Q: The target is a DUF2116 family Zn-ribbon domain-containing protein from Bacteroidota.

Target sequence: MEKRICLFCNEAINGRSDKKFCSDLCRNAHNNKLNSNENNYVRNLILMLRKNRRILQHVLTTDKITLAKQKLLDLGFNFKYITHTQITRNGHQYNYCFEYGYMLLDSGLVLVVKKQIESEHKS

Starting minibinder: QNEENEEFDEKDEELRFQLKAAMAAFESVREILIKVLRNPKKYSKEEIREAKRNFRGAAKKLIRRLKKLQ

A model of the two together, with the target as the first chain:
């Protein structure tokens, strides 16, 4: 006699041969777990970006600060994860994690900045 | 149970992280200021002024974070 096993709890299943779960509770839990797994990649990416943003936010004093790149690395900053870049008229590239960004400088330094989102003082 | 401890741990972790970041920034700008002041002829007056400003700003932020722990 073949033993059929519930896909969620691994207990034996009785009844129809095409039954994959021992109960509606197990079917719902399995489907909820699949949906969670499908979103985990995106959630983890967002968490890494938010961690980078949080690091830049809390090293920044006012509108900009120059500090050692190694200090960001020590705090867990990951230079692989940014949301976008911006290139100035002078060709300088700023890398942003949402509204906070950085520009790599010579000699192991970085300039940390906050993006000016609503700065309209012209009439 | 662990629900209260988890919420308290998250607030404590946030405060410790904010302090750790303020300390890292202060240490970095202090080292830069020391380098600038040891060889001032290598730097413009604007660079020296910026190093001093960064030092004072980072020190002020660090003090503010330390006061939150009291």
């Amino acid at each position: 006699m073949e033993k059929r096993i519930c896909l969620f709890c691994n207990e034996a299943i009785n009844g129809r041969s095409d039954k994959k779960f021992c109960s509606d509770l197990c079917r719902n839990a399995h489907n909820n777990k699949l949906n969670s797994n499908e979103n985990n990649y995106v959630r983890n990416l967002i968490l890494m970006l938010r961690k980078n943003r949080r690091i830049l936010q809390h090293v920044l004093t006012t509108d900009k600060i120059t500090l050692a790149k190694q200090k960001l690395l020590d705090l867990g900053f990951n230079f692989k994860y940014i949301t976008h870049t911006q290139i100035t008229r002078n060709g300088h590239q700023y890398n942003y994690c949402f509204e906070y960004g950085y520009m790599l400088l010579d000699s192991g330094l970085v300039l940390v900045v906050k993006k000016q989102i609503e700065s309209e003082h012209k009439s | 149970q662990n629900e209260e401890n988890e919420e308290f741990d998250e607030k404590d972790e946030e405060l410790r992280f904010q302090l750790k970041a303020a300390m890292a920034a202060f240490e970095s700008v202090r080292e830069i200021l020391i380098k600038v002041l040891r060889n001032p002829k290598k730097y413009s007056k604007e660079e020296i002024r910026e190093a001093k400003r960064n030092f004072r700003g980072a020190a002020k932020k660090l003090i503010r974070r330390l006061k939150k722990l009291q």

A: All the structures and binding effects discussed here are computed predictions, not measurements.

Q: The first step is Lys61→Val, in the binder's second helix. The lysine hydrogen-bonds to the target backbone at Gln57, His58 and Leu60. Does the mutation impair predicted binding?

A: No, predicted binding improves, and this variant becomes the template for the next step. Val61 rests against target Thr61, while binder Arg65 takes up a hydrogen bond to the backbone of target His58. A compact nonpolar side chain may suit the threonine's methyl group better than a flexible lysine does.

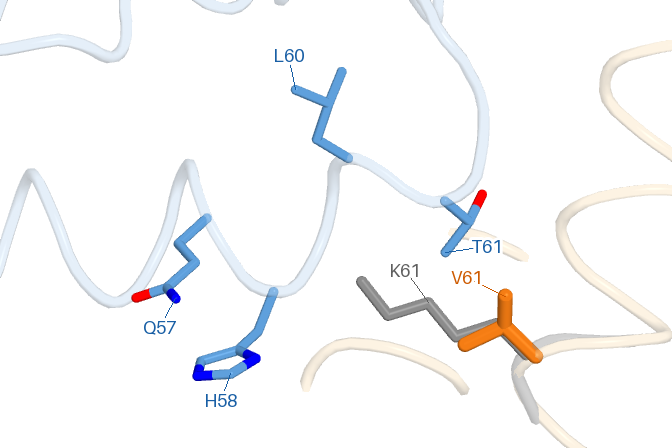
Lys61→Val, with the old side chain in gray, the new one in orange, and target Gln57, His58, Leu60 and Thr61 in blue. Only one of the repeated predictions is pictured each time, with dashes for its possible hydrogen bonds; only those that persist from model to model count as bonds in the text.

Q: Binder Phe55, in the same helix, has no lasting contact with the target. What is the expected outcome of Phe55→Tyr?

A: Likely comparable to the template, which stays as it is. Tyrosine does not engage the target either, so its added hydroxyl probably has nothing to contribute there.

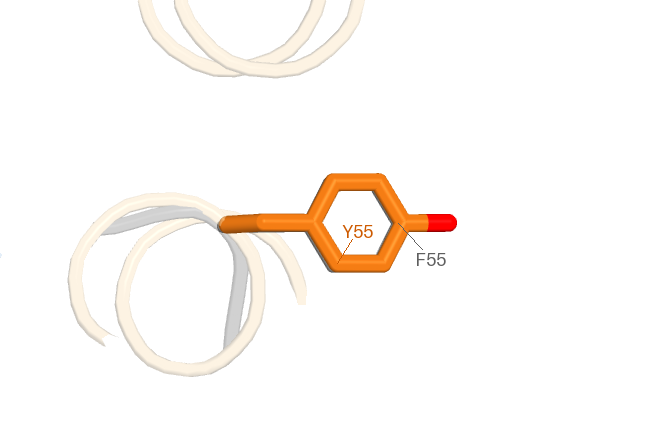
Phe55→Tyr, with no target residue near enough to draw.

Q: I need a binder at least as good as the template. Does Phe17→Leu clear that bar? This first-helix ring lies against target Arg54, Ile55 and His58.

A: No, it is predicted to fall far short, and the binder cannot be placed reliably on the target. Leucine is also hydrophobic, so this patch of target helix probably needs the breadth of an aromatic ring.

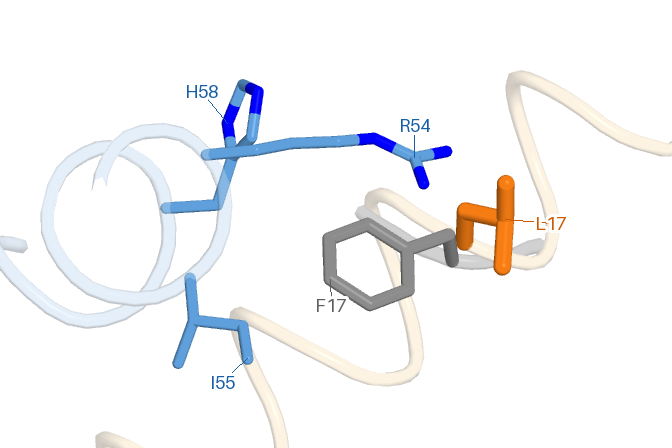
Phe17→Leu, overlaid on the template's pose, with target Arg54, Ile55 and His58.

Q: Binder Ala24 contacts target Lys71 and Leu75, and binder Ala58 grazes target Thr61. Does Ala24→Val/Ala58→Asp impair modelled binding?

A: Yes, modelled binding is severely impaired. Val24 keeps both neighbors, Asp58 hydrogen-bonds to target Thr61, and binder Glu31 gains a salt bridge to target Lys71. However, binder Ser28 loses its hold on target Ala68 and Lys71, and binder Phe17 leaves target His58. The added bulk may shift the binder, though neither mutation can be blamed alone.

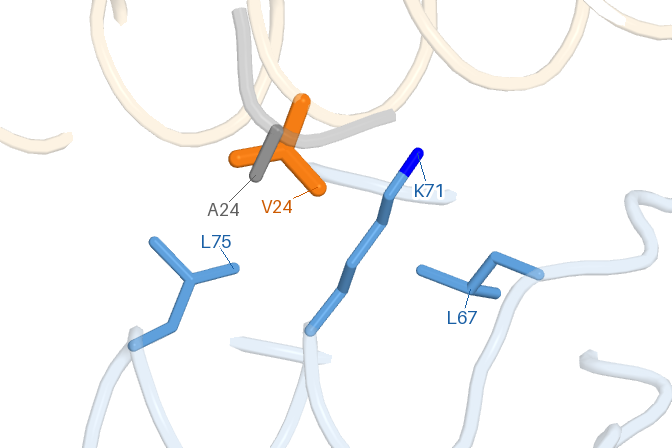
Ala24→Val with target Leu67, Lys71 and Leu75.

Q: What is expected of Ala22→Thr, at a first-helix alanine that only brushes target His58?

A: Binding is likely much weaker than the template's, with no dependable bound arrangement. So faint a contact does not explain the loss. Threonine branches next to the backbone, which might strain the helix or crowd its surroundings.

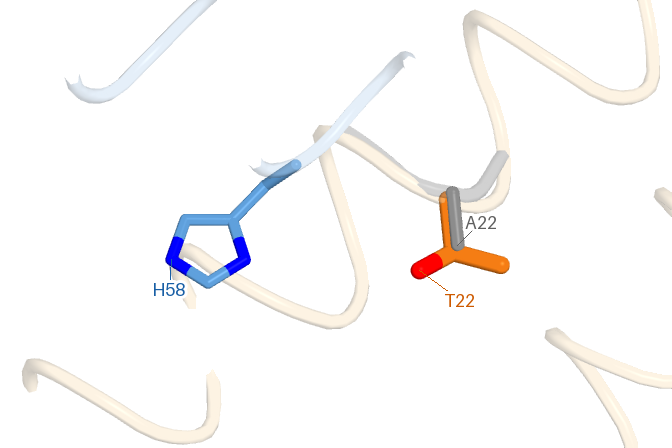
Ala22→Thr, overlaid on the template's pose, with target His58.

Q: Binder Ser28 touches target Leu67 and Lys71 and hydrogen-bonds to the backbone of Ala68, while binder Val29 meets target Ile65. Does Ser28→Phe/Val29→Glu measure up to the template?

A: No, it falls far short in the prediction, which finds no convincing way to dock it. Phenylalanine replaces a small hydroxyl-bearing side chain with a large ring, and glutamate brings charge to a hydrophobic contact. Either could be responsible.

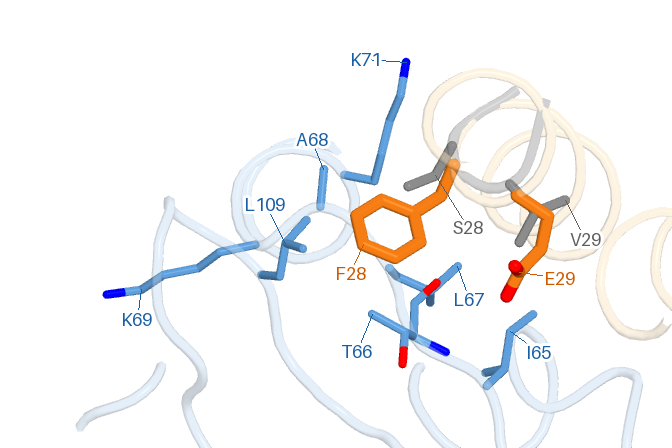
Ser28→Phe/Val29→Glu, overlaid on the template's pose, with target residues including Ile65, Leu67, Ala68 and Lys71.

Q: Is Lys20→Arg/Val29→Leu predicted to weaken binding? The lysine lies against target Leu75, and the valine against target Ile65.

A: Yes, the predicted loss is large. Both contacts survive, and Arg20 adds a hydrogen bond to the backbone of target Asp74. But binder Ser28 switches its hydrogen bond from the backbone of target Ala68 to that of Thr66, and binder Phe17 and Ala24 lose target His58 and Leu75, respectively. One or both larger side chains may be unseating the first helix.

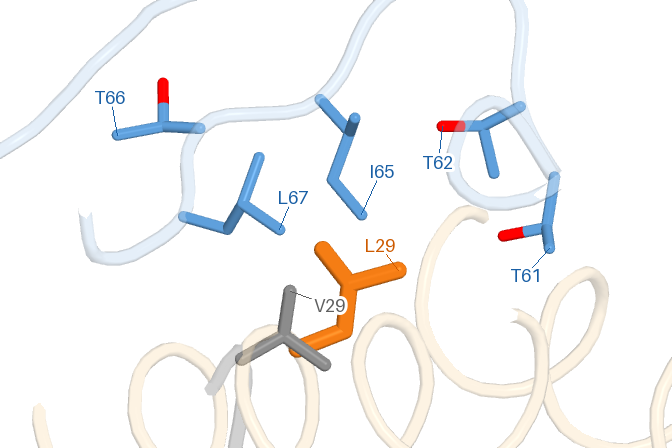
Val29→Leu with target Thr61, Thr62, Ile65, Thr66 and Leu67.

Q: Binder Gln18 leans on target His58, and binder Ala24 on target Lys71 and Leu75. How should Gln18→Asn/Ala24→Gln compare with the template?

A: It is expected to bind far worse, and its position on the target is uncertain. Asparagine may be too short to reach the histidine, or glutamine too large for the alanine's space. This pair cannot tell those apart.

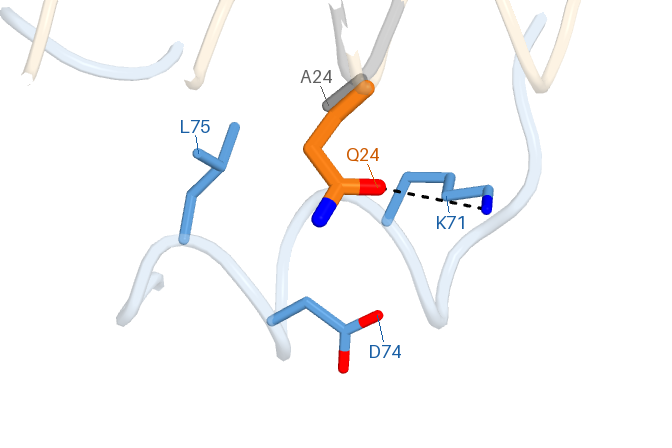
Ala24→Gln with target Lys71, Asp74 and Leu75.

Q: Is Ala22→Asn/Glu27→Asp at least as good as the template? The alanine just reaches target His58, and the glutamate forms a salt bridge with target Lys71.

A: No, its predicted binding falls short. Asp27 keeps the salt bridge, and Asn22 hydrogen-bonds to the backbone of target His58, but binder Arg65 loses its own bond there. The new bond may merely displace an old one, or the shorter acid may meet the lysine less comfortably.

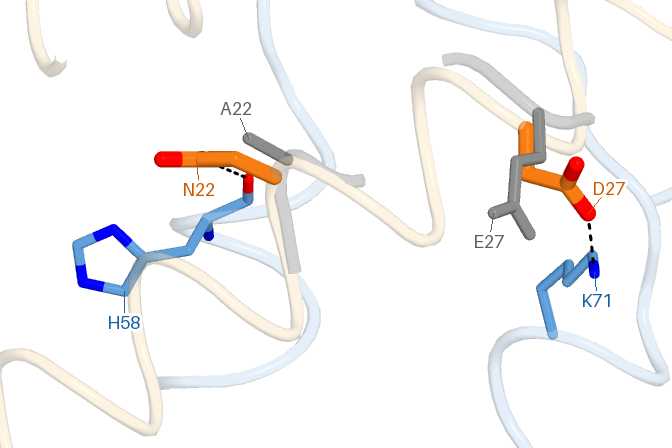
Ala22→Asn/Glu27→Asp with target His58 and Lys71.

Q: In the second helix, binder Asn54 hydrogen-bonds to target Thr62 and touches Ile65, while binder Gly57 skims target Thr61 and Thr62. Does Asn54→Gln/Gly57→Ser impair computed binding?

A: No; computed binding is left about the same, and the template is unchanged. Gln54 keeps target Ile65 and bonds to the backbone of Thr66, while binder Ser57 and Arg53 engage target Thr62. Binder Ser28 loses contact with target Lys71, so gains and losses may cancel.

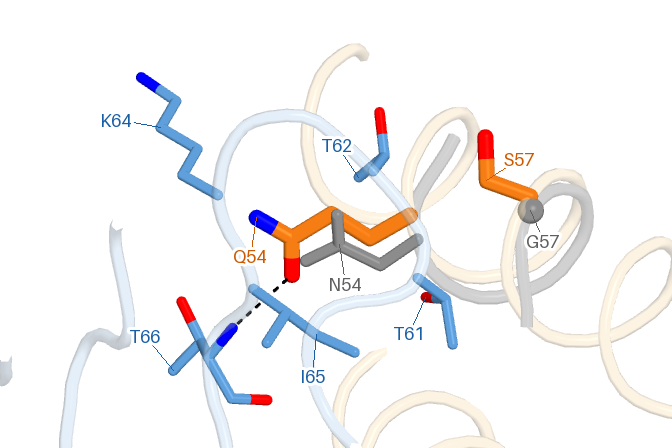
Asn54→Gln/Gly57→Ser with target Thr61, Thr62, Lys64, Ile65 and Thr66.

Q: What is the expected outcome of Gln18→Arg/Asn54→Gln? The glutamine contacts target His58, and the asparagine target Thr62 and Ile65.

A: Binding is likely improved, and both mutations join Val61 in the template. Arg18 still lies against target His58. Gln54 keeps target Ile65 and trades the Thr62 bond for hydrogen bonds to the backbone of target Lys64 and Thr66. Its extra length plausibly helps it reach that strand, but it brought no net gain alongside Ser57, so the credit belongs to the pair.

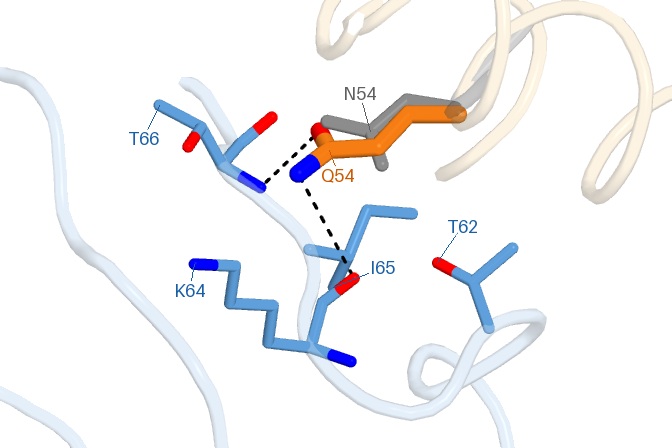
Asn54→Gln with target Thr62, Lys64, Ile65 and Thr66.

Q: Lys68, near the binder's C-terminus, makes no persistent target contact. Does Lys68→Ala meet the new template's standard?

A: Yes, it is predicted to roughly match it, though it is not carried forward. Ala68 also stays clear of the target, which probably explains the tolerance. Binder Arg65 gains further contact with target His58, to no evident benefit.

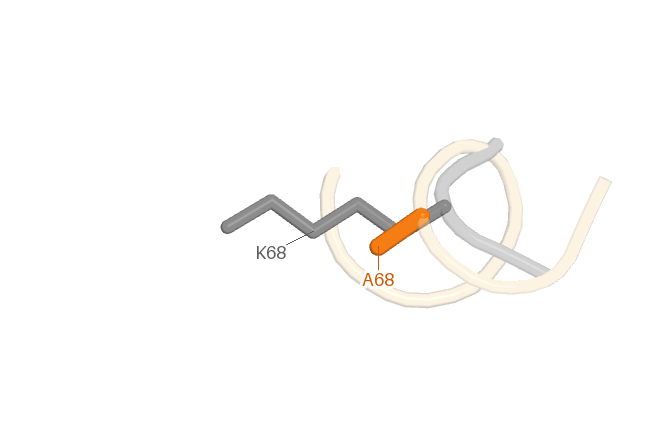
Lys68→Ala, with no target residue near enough to draw.

Q: Binder Lys20 touches target Leu75, and binder Gln54 holds the target from Lys64 to Thr66. Does Lys20→His/Gln54→His hurt predicted binding?

A: Yes, predicted binding drops sharply. His20 hardly reaches target Leu75, and His54 sits against target Thr62 without the backbone bonds. Binder Ala24 and Ser28 also lose target Leu75 and Ala68, respectively. The rings seem to be poor substitutes for longer, flexible side chains, though their separate effects are unknown.

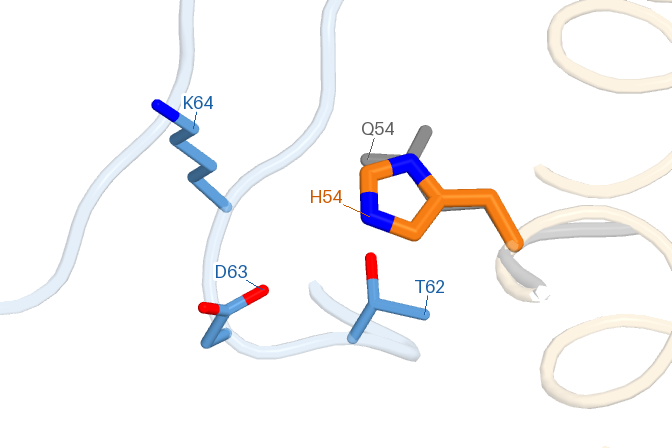
Gln54→His, with the template overlaid on the variant's pose, beside target Thr62, Asp63 and Lys64.

Q: How is Ala21→Val/Ile63→Arg expected to fare? The alanine touches target His58, and the isoleucine has no stable target partner.

A: Likely about as well as the template, which is retained. Val21 contacts target His58, Val59 and Leu75, while Arg63 stays out of the interface. Binder Phe17 loses target His58, perhaps offsetting the added hydrophobic contact.

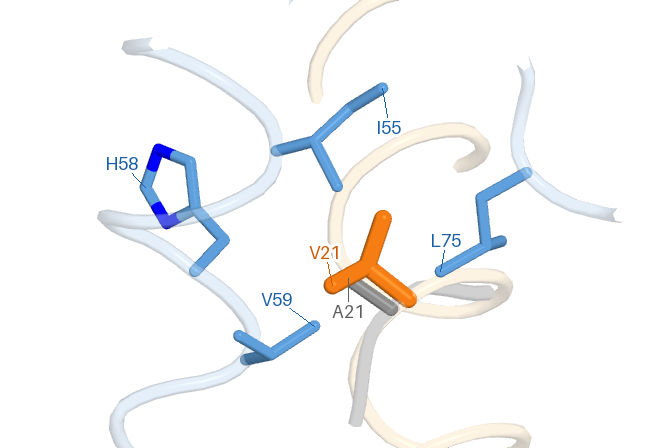
Ala21→Val with target Ile55, His58, Val59 and Leu75.

Q: Binder Glu14 and Glu27 form salt bridges with target Arg54 and Lys71, respectively. Does Glu14→Trp/Glu27→Gln keep up with the template?

A: No, it is predicted to fall short. Trp14 only grazes target His58, and Gln27 holds target Lys71 by a hydrogen bond. Losing the charge pairing is the likely cost, though the two sites may not matter equally.

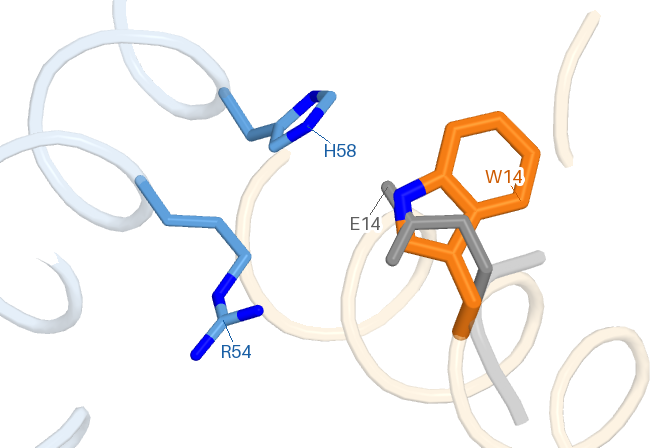
Glu14→Trp with target Arg54 and His58.

Q: Binder Arg18 rests on target His58, and binder Val29 on target Ile65. Does Arg18→Gln/Val29→Thr impair modelled binding?

A: Yes, modelled binding is much worse, and no trustworthy complex emerges. Earlier templates dock with Gln18, so suspicion leans toward the threonine, but this step does not isolate it.

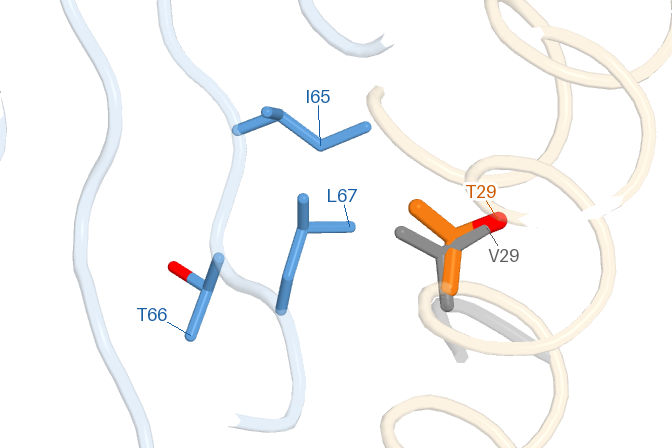
Val29→Thr, overlaid on the template's pose, with target Ile65, Thr66 and Leu67.

Q: What is the expectation for Ala21→Val/Lys35→Ala? Binder Ala21 contacts target His58, while Lys35, farther along the first helix, has no regular target contact.

A: Likely comparable to the template, so neither mutation is kept. Ala35 finds no partner. Val21 again adds target Val59 and Leu75 as binder Phe17 loses target His58, suggesting that valine redistributes the packing without improving it.

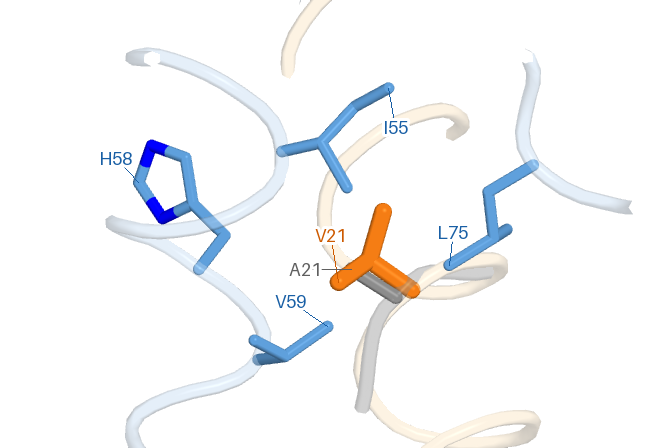
Ala21→Val beside target Ile55, His58, Val59 and Leu75.

Q: Does Val29→Thr alone, at the valine that meets target Ile65, clear the template's bar?

A: No, it is predicted to fall far short, with no well-defined binding mode. Threonine has nearly valine's shape but swaps a methyl for a hydroxyl. That points to polarity as the problem, probably because the target's isoleucine side chain offers no hydrogen-bond partner.

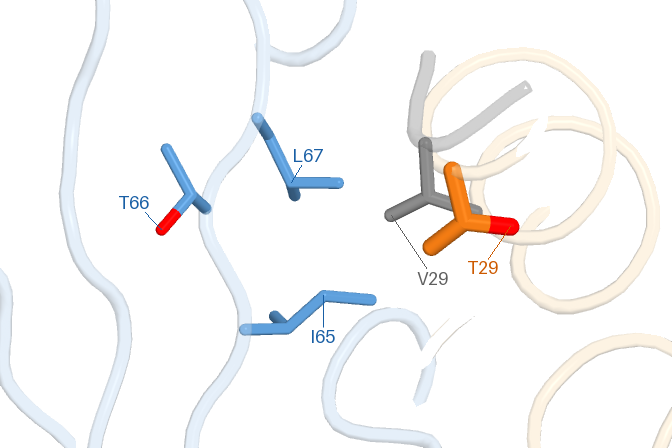
Val29→Thr, placed in the template's pose, beside target Ile65, Thr66 and Leu67.

Q: Which design comes out best overall?

A: The one carrying Gln18→Arg/Asn54→Gln/Lys61→Val. It is predicted to bind far better than the starting design, and its interface is modelled with confidence.

Final sequence: QNEENEEFDEKDEELRFRLKAAMAAFESVREILIKVLRNPKKYSKEEIREAKRQFRGAAKVLIRRLKKLQ

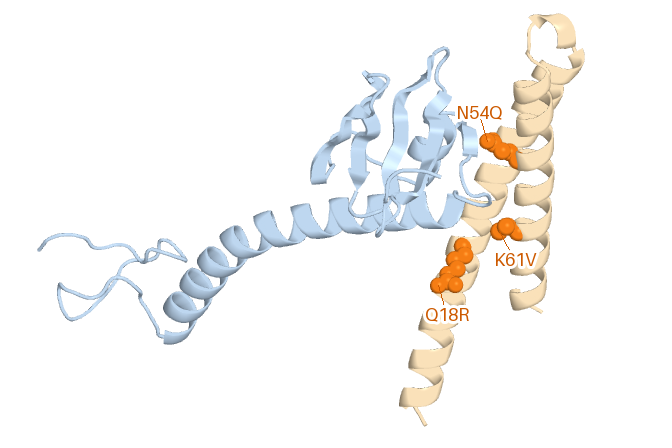
The whole final complex, with the target in pale blue, the binder in pale orange, and side chains that differ from the start as orange spheres.

Q: What does this target want from a binder?

A: On the binder's first helix, the predictions most clearly favor aromatic Phe17 against target Arg54, Ile55 and His58, nonpolar Val29 against target Ile65, and alanine at position 22. A modest single mutation at any of these causes a large predicted loss. Paired mutations suggest, less firmly, keeping Ala24 small beside target Leu75, Ser28 bonded to the backbone of target Ala68, and Glu14 and Glu27 opposite target Arg54 and Lys71.

On the second helix, they favor compact Val61 against target Thr61, with binder Arg65 reaching the backbone of target His58. Binder Gln54, whose amide meets the target backbone at Lys64 and Thr66, is favored in combination with binder Arg18 on target His58.

Binder positions 35, 55, 63 and 68 accept the substitutions tried without predicted gain, and position 21 takes alanine or valine. The predictions argue against polarity at binder position 29, removing the ring at 17 or neutralizing both acids, and probably against added bulk at 22, 24, 28 and 29. New hydrogen bonds or salt bridges do not appear to compensate for disturbing the way the first helix sits.